# Nanobody changes at a monooxygenase interface

The target was an antibiotic biosynthesis monooxygenase from Microbacteriaceae.

Target sequence: MIVITGGVAVSPDEVAAISAAAADFAAECRKEAGNIDYRLSWDISEPNRIVLNEAWDDVPSYDLHTTQPHVAAWTTLIAAASLEAPAFTKYTATPYTP

Starting nanobody, numbered sequentially along the chain: QVQLVESGGGLVQAGGSLRLSCAASRSILRFSTMGWYRQAPGKQRELVADISDGGSTNYADSVKGRFTIARDNAKNTAYLQMNSLKPEDTAVYYCNAKVKGFYGAELWGQGTQVTVSS

All structures and binding effects described here were predicted from computer-generated models, and none was measured.

## CDR3 and the helix around target T75

Let's begin with L107V, which made predicted binding weaker than that of the starting nanobody, our initial working design. The binder's L107, in CDR3, had just grazed T76 and A80 on a target helix. The mutant could not be placed reliably, so we can only suppose that the shorter valine fell out of reach.

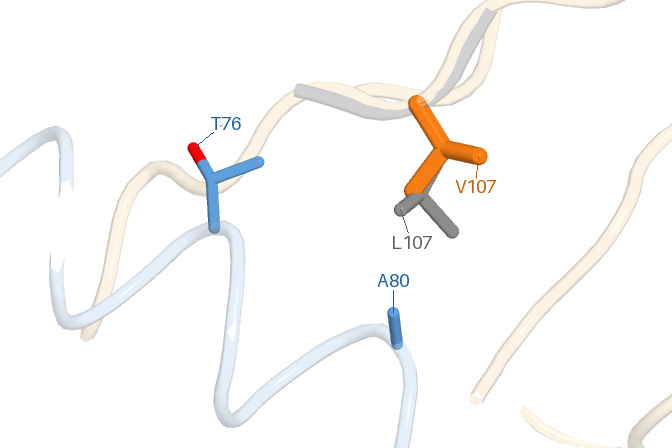
L107V is shown beside target T76 and A80, with the old side chain gray, the new one orange and target residues blue. In every panel, a dashed line is a polar contact in that particular model; the text counts only contacts that most of the models share.

At the same position, L107S also gave weaker predicted binding and an uncertain pose. Serine is small and polar, valine small and nonpolar, so the common factor may have been the loss of leucine's length.

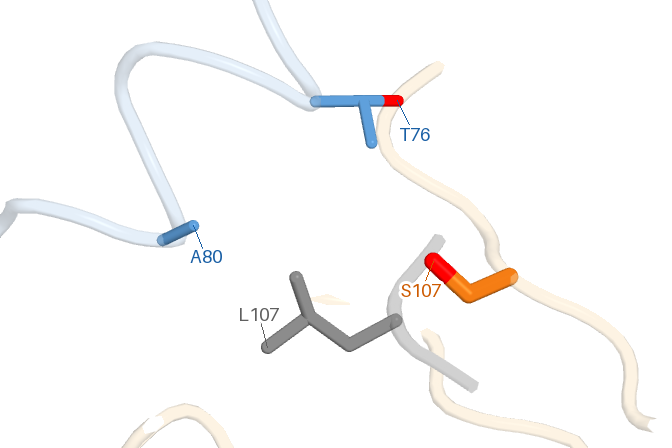
L107S is shown with target T76 and A80.

The next mutant combined R26L with A105Q, and predicted binding was weaker. In CDR1, R26 had hydrogen-bonded to target S11, which a leucine side chain cannot do. In CDR3, A105 had rested against target T75, held there by a backbone hydrogen bond, and glutamine might have crowded that spot. No dependable pose emerged, and either change could have been responsible.

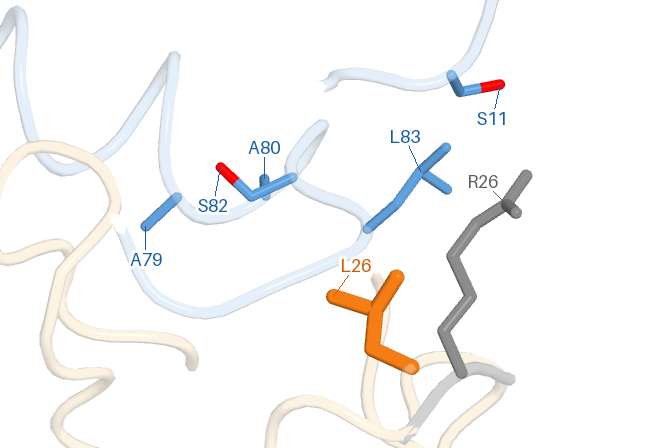
R26L is shown near target S11, A80 and S82.

Y103T with A105N led to weaker predicted binding as well. The binder's Y103 had reached out to hydrogen-bond with target Y62 and K90 and to lean on T66. Threonine keeps a hydroxyl but has none of that reach, while asparagine added bulk beside target T75. With the placement unresolved, both explanations remained guesses.

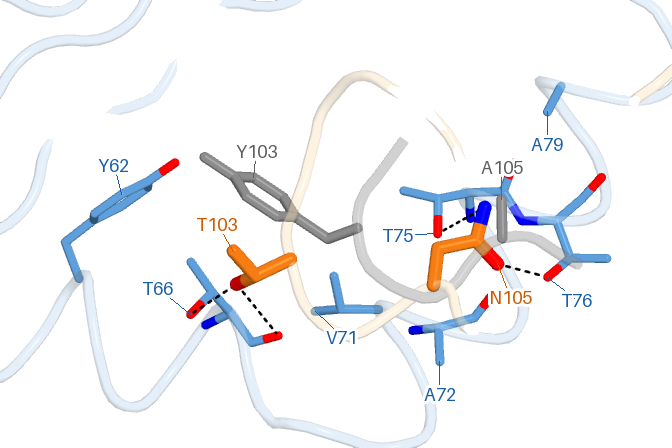
Y103T and A105N are shown with target Y62, T66 and T75.

## Where CDR1 and CDR3 meet the target loop

Then came F31W with G101M, and predicted binding was stronger. In CDR1, F31 had lain against target loop residues E84 and A85. Tryptophan kept those contacts, extended to A79 and S82, and hydrogen-bonded to the A79 backbone, something phenylalanine's ring cannot do. In CDR3, G101 had only brushed target P86 and F88, whereas methionine settled against A79, S82 and P86.

The whole nanobody also shifted. Its Q1 and V2 let go of target E14 and A80, V2 moved to T76, and its R26 and I28 came to rest on A80. The credit could not be divided between the changes, and both passed into the working design.

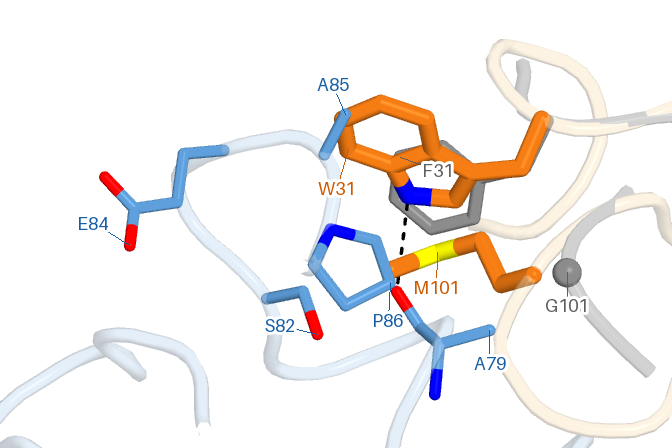
F31W and G101M are shown with target A79, S82, E84, A85 and P86.

## The pocket around target Y38

With Y103L, predicted binding became much weaker. In the shifted pose, the binder's tyrosine had hydrogen-bonded to Y38 and E54 on the target's strands, with helical Y62, H65, T66 and V71 around it. This partly polar pocket seemed to suit a ring tipped with a hydroxyl. Leucine offered neither, and the mutant found no convincing pose.

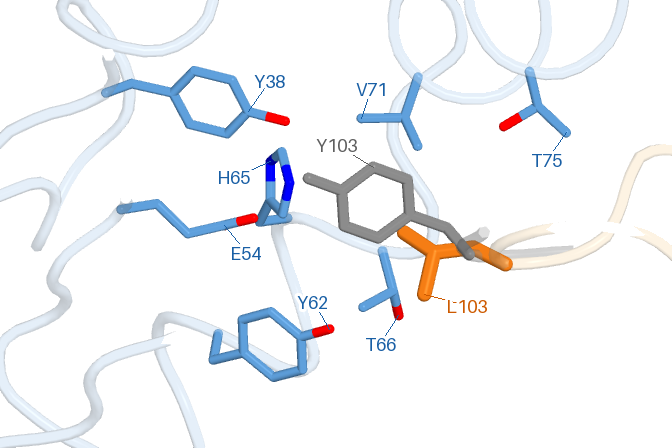
Y103L is shown among target Y38, E54, Y62 and H65.

## CDR1 beside target A79 and A80

Predicted binding was weaker for W31L. Leucine stayed hydrophobic, but it lacked both the broad ring that had spanned target A79 to A85 and the NH that could bond to the A79 backbone. The pose was uncertain, though this single change did suggest that tryptophan supplied more than a greasy surface.

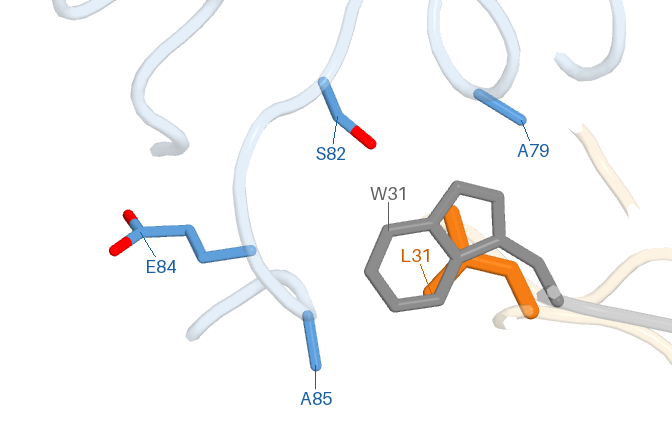
W31L is shown with target A79, S82, E84 and A85.

I28Q made predicted binding much weaker. The binder's isoleucine had sat against target A80, whose methyl group is a natural partner for a hydrocarbon and offers an amide little. That mismatch was plausible, but there was no trustworthy model of the complex to confirm it.

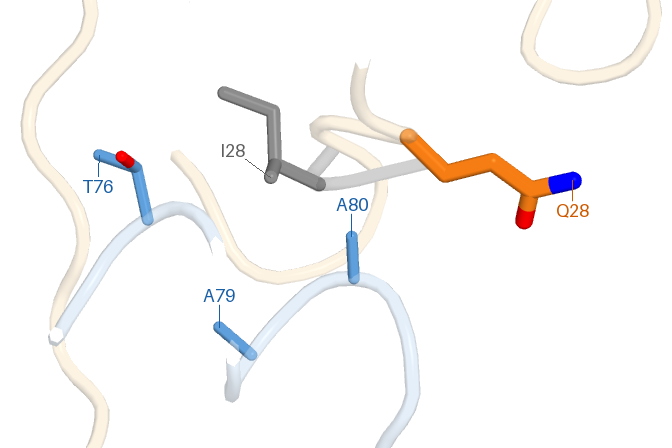
I28Q is shown near target T76, A79 and A80.

For R26Y, too, predicted binding was much weaker. In the working design, R26 formed a salt bridge with target E14 while lying against A80. Tyrosine could not supply the positive charge, which may explain why the mutant had no well-defined placement.

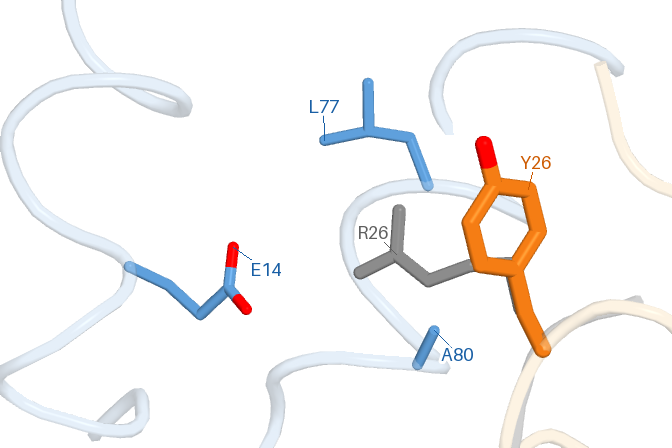
R26Y is shown with target E14, L77 and A80.

Pairing S27E with I28Y gave much weaker predicted binding and no reliable pose. The binder's S27 had only skimmed target A79 and A80. Glutamate put a negative charge beside those nonpolar residues, and tyrosine may have fitted A80 less well than the compact isoleucine. Their effects could not be separated.

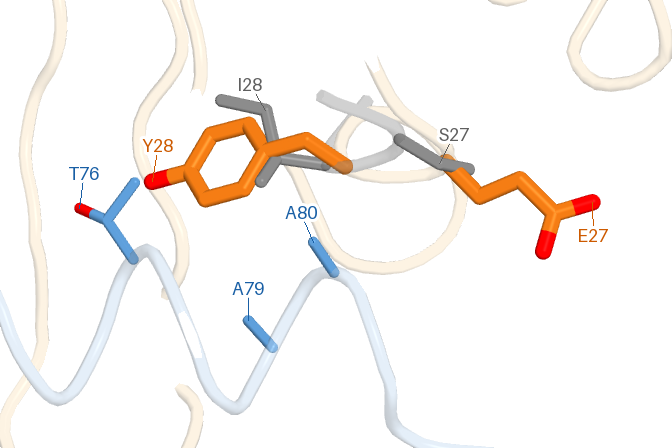
S27E and I28Y are shown near target T76, A79 and A80.

What about I28N with W31N? Predicted binding was much weaker. Small polar amides replaced the binder side chains that had covered target A80 and the neighboring A79, S82, E84 and A85. Losing that cover was a likely cause, although the complex could not be modelled with confidence.

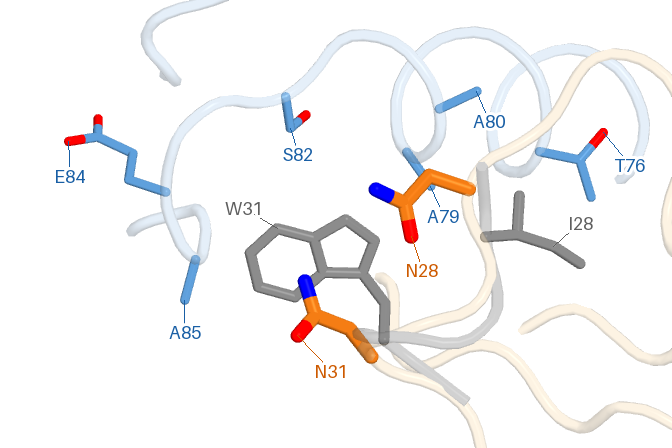
I28N and W31N are shown with target A79, A80, E84 and A85.

## The target's strands and their surroundings

The mutant carrying R30Y and F102M had much weaker predicted binding. In CDR1, R30 had hydrogen-bonded to the backbone of target S82. In CDR3, F102 had nestled among target V8, I78, P86 and F88. One change removed a long hydrogen-bond donor and the other an aromatic ring, and the uncertain pose left open which mattered.

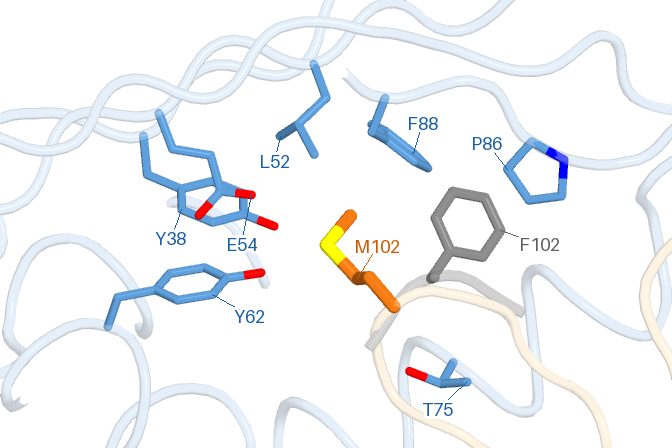
F102M is shown near target L52, P86 and F88.

R26W with F102Y likewise left predicted binding much weaker, with no credible placement. Tryptophan could not reproduce the salt bridge to target E14, and tyrosine added a hydroxyl in largely nonpolar surroundings. Since removing R26 had already been costly alone, this said little about tyrosine at binder position 102.

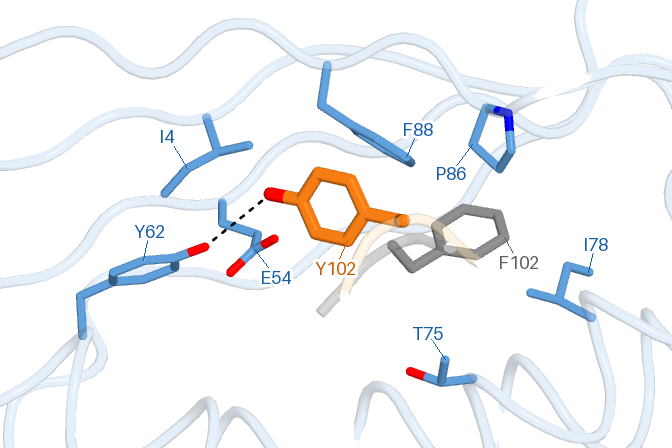
F102Y is shown with target E54, I78, P86 and F88.

G104Y, in CDR3, made predicted binding stronger and joined the working design. Glycine had made only glancing contact with target T75, and tyrosine did little more, brushing A72 and T75. Nearby, the binder's F102 traded target V8 and I78 for I4, L52 and K90, while its M101 left S82. The tyrosine's own contacts did not explain the gain; it may have acted by reshaping the loop.

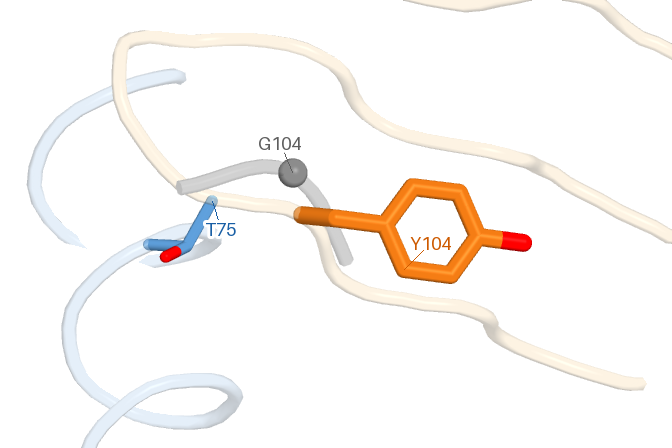
G104Y is shown beside target T75.

## Along the helix and its flanking residues

Back in CDR1, R30I with W31N produced much weaker predicted binding. Isoleucine's side chain could not make R30's hydrogen bond to the target S82 backbone, and asparagine could cover little of the surface beneath W31. The pose was unresolved, but the result agreed with the earlier replacements of this tryptophan.

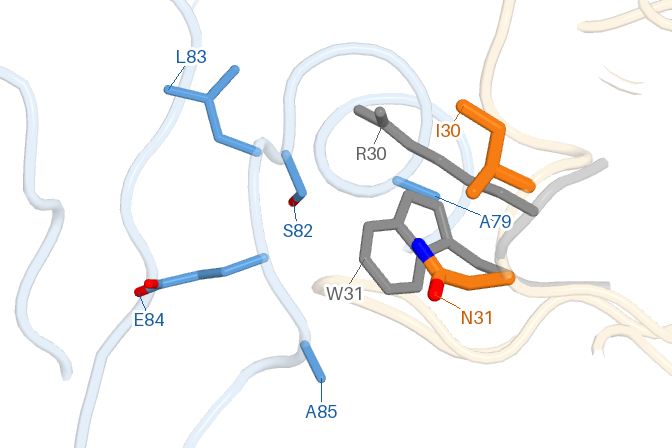
R30I and W31N are shown with target A79, S82, E84 and A85.

Much weaker predicted binding also followed R26K with V99A. Lysine preserved the charge facing target E14, though not arginine's reach or flat, forked tip. Alanine trimmed a CDR3 valine that had lightly touched target T75, T76 and A79. Charge alone may not have been enough, but the second change and a doubtful pose prevented a firm conclusion.

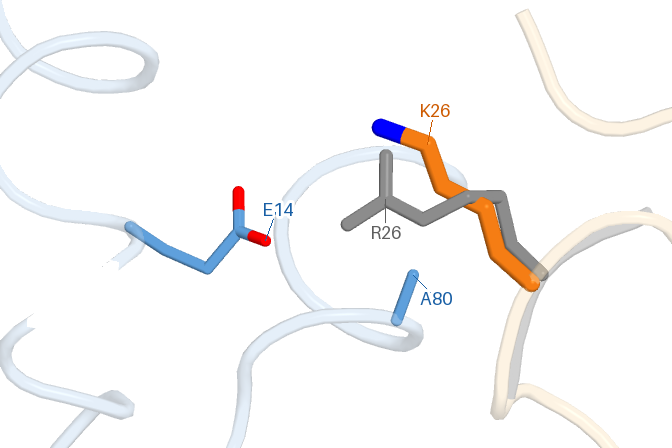
R26K is shown with target E14 and A80.

When V99L was combined with Y104N, predicted binding was weaker. Leucine still only grazed target T76 and A79, and asparagine held no lasting contact with the target. The binder's F102 regained target I78 but lost I4 and K90, and its Y103 lost W74. This looked like a partial reversal of the G104Y rearrangement, though V99L may have contributed.

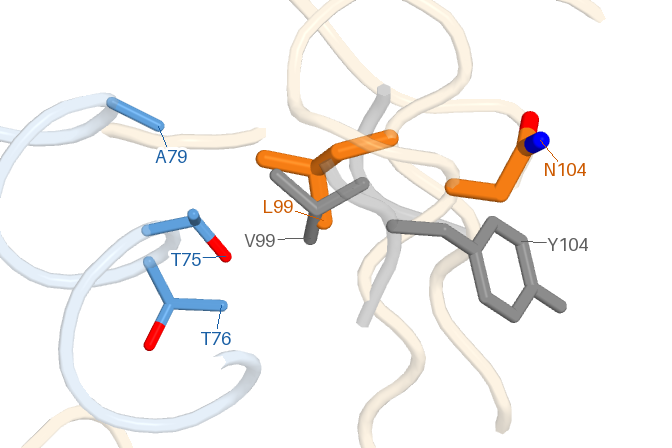
V99L and Y104N are shown near target T75, T76 and A79.

## The pocket beside target F88

S27R with F102W gave stronger predicted binding. Like serine before it, the arginine only skimmed target A79 and A80. Phenylalanine had contacted target I4, L52, F88 and K90, while the larger tryptophan met V8, L40, I50, L52, W74, I78 and F88, a hydrophobic lining well suited to its ring.

Elsewhere in the binder, R30 moved its hydrogen bond from the target S82 backbone to that of L83, and M101 reached I78. Its Y103 gained target F25 but gave up the bond to E54 and its snug fit against T75. Neither change was tried alone, and both entered the working design.

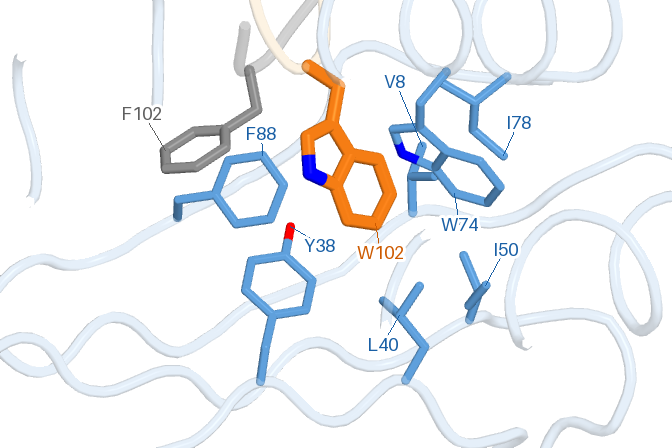
F102W is shown among target V8, L40, I50, W74, I78 and F88.

With W102H, predicted binding was about the same, so the working design kept tryptophan. Histidine gave up most of the hydrophobic contacts, stayed against target F88 and hydrogen-bonded to E54. The binder's Y103 also regained E54, while losing F25 and its backbone bond to T75. Polar bonds apparently made up for the lost burial, a caution against crediting the previous gain to tryptophan's size alone.

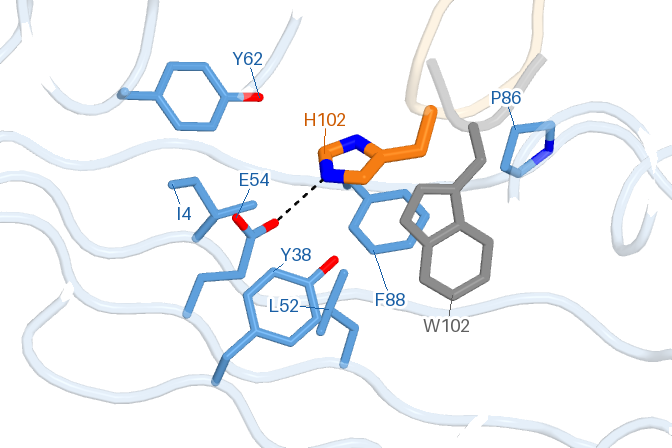
W102H is shown with target Y38, L52, E54 and F88.

## What this target wants from a binder

The best design overall carried S27R, F31W, G101M, F102W and G104Y. Its predicted binding was much stronger than the starting nanobody's, and its interface was modelled with moderate confidence.

Final sequence: QVQLVESGGGLVQAGGSLRLSCAASRRILRWSTMGWYRQAPGKQRELVADISDGGSTNYADSVKGRFTIARDNAKNTAYLQMNSLKPEDTAVYYCNAKVKMWYYAELWGQGTQVTVSS

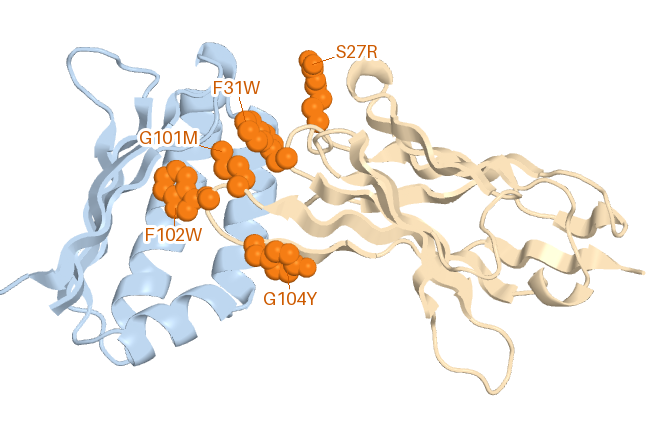
The final complex is shown with the target pale blue, the binder pale orange and the changed side chains as orange spheres.

In CDR3, the predictions favored a tyrosine at 103, enclosed by the target's helices and hydrogen-bonded to its Y38 and H65. Beside it, binder position 102 accepted either tryptophan in the hydrophobic pocket by target F88 or histidine bonded to E54. Tyrosine was preferred at 104, perhaps for loop shape. The favored design also had methionine at 101 against target A79 and P86, a small alanine at 105 against T75, and leucine at 107 against T76, although the evidence for 101 and 105 came only from paired changes.

In CDR1, the predictions favored arginine at 26 for target E14, a compact hydrophobic residue at 28 for A80, and tryptophan at 31 across A79 and the following loop. Less certainly, they supported arginine at 30 as a donor to that loop's backbone.

They argued against removing the charge at binder position 26, putting polar amides at 28, shrinking 31 or 107, and replacing the tyrosine at 103 with a side chain that lacks its ring and reach.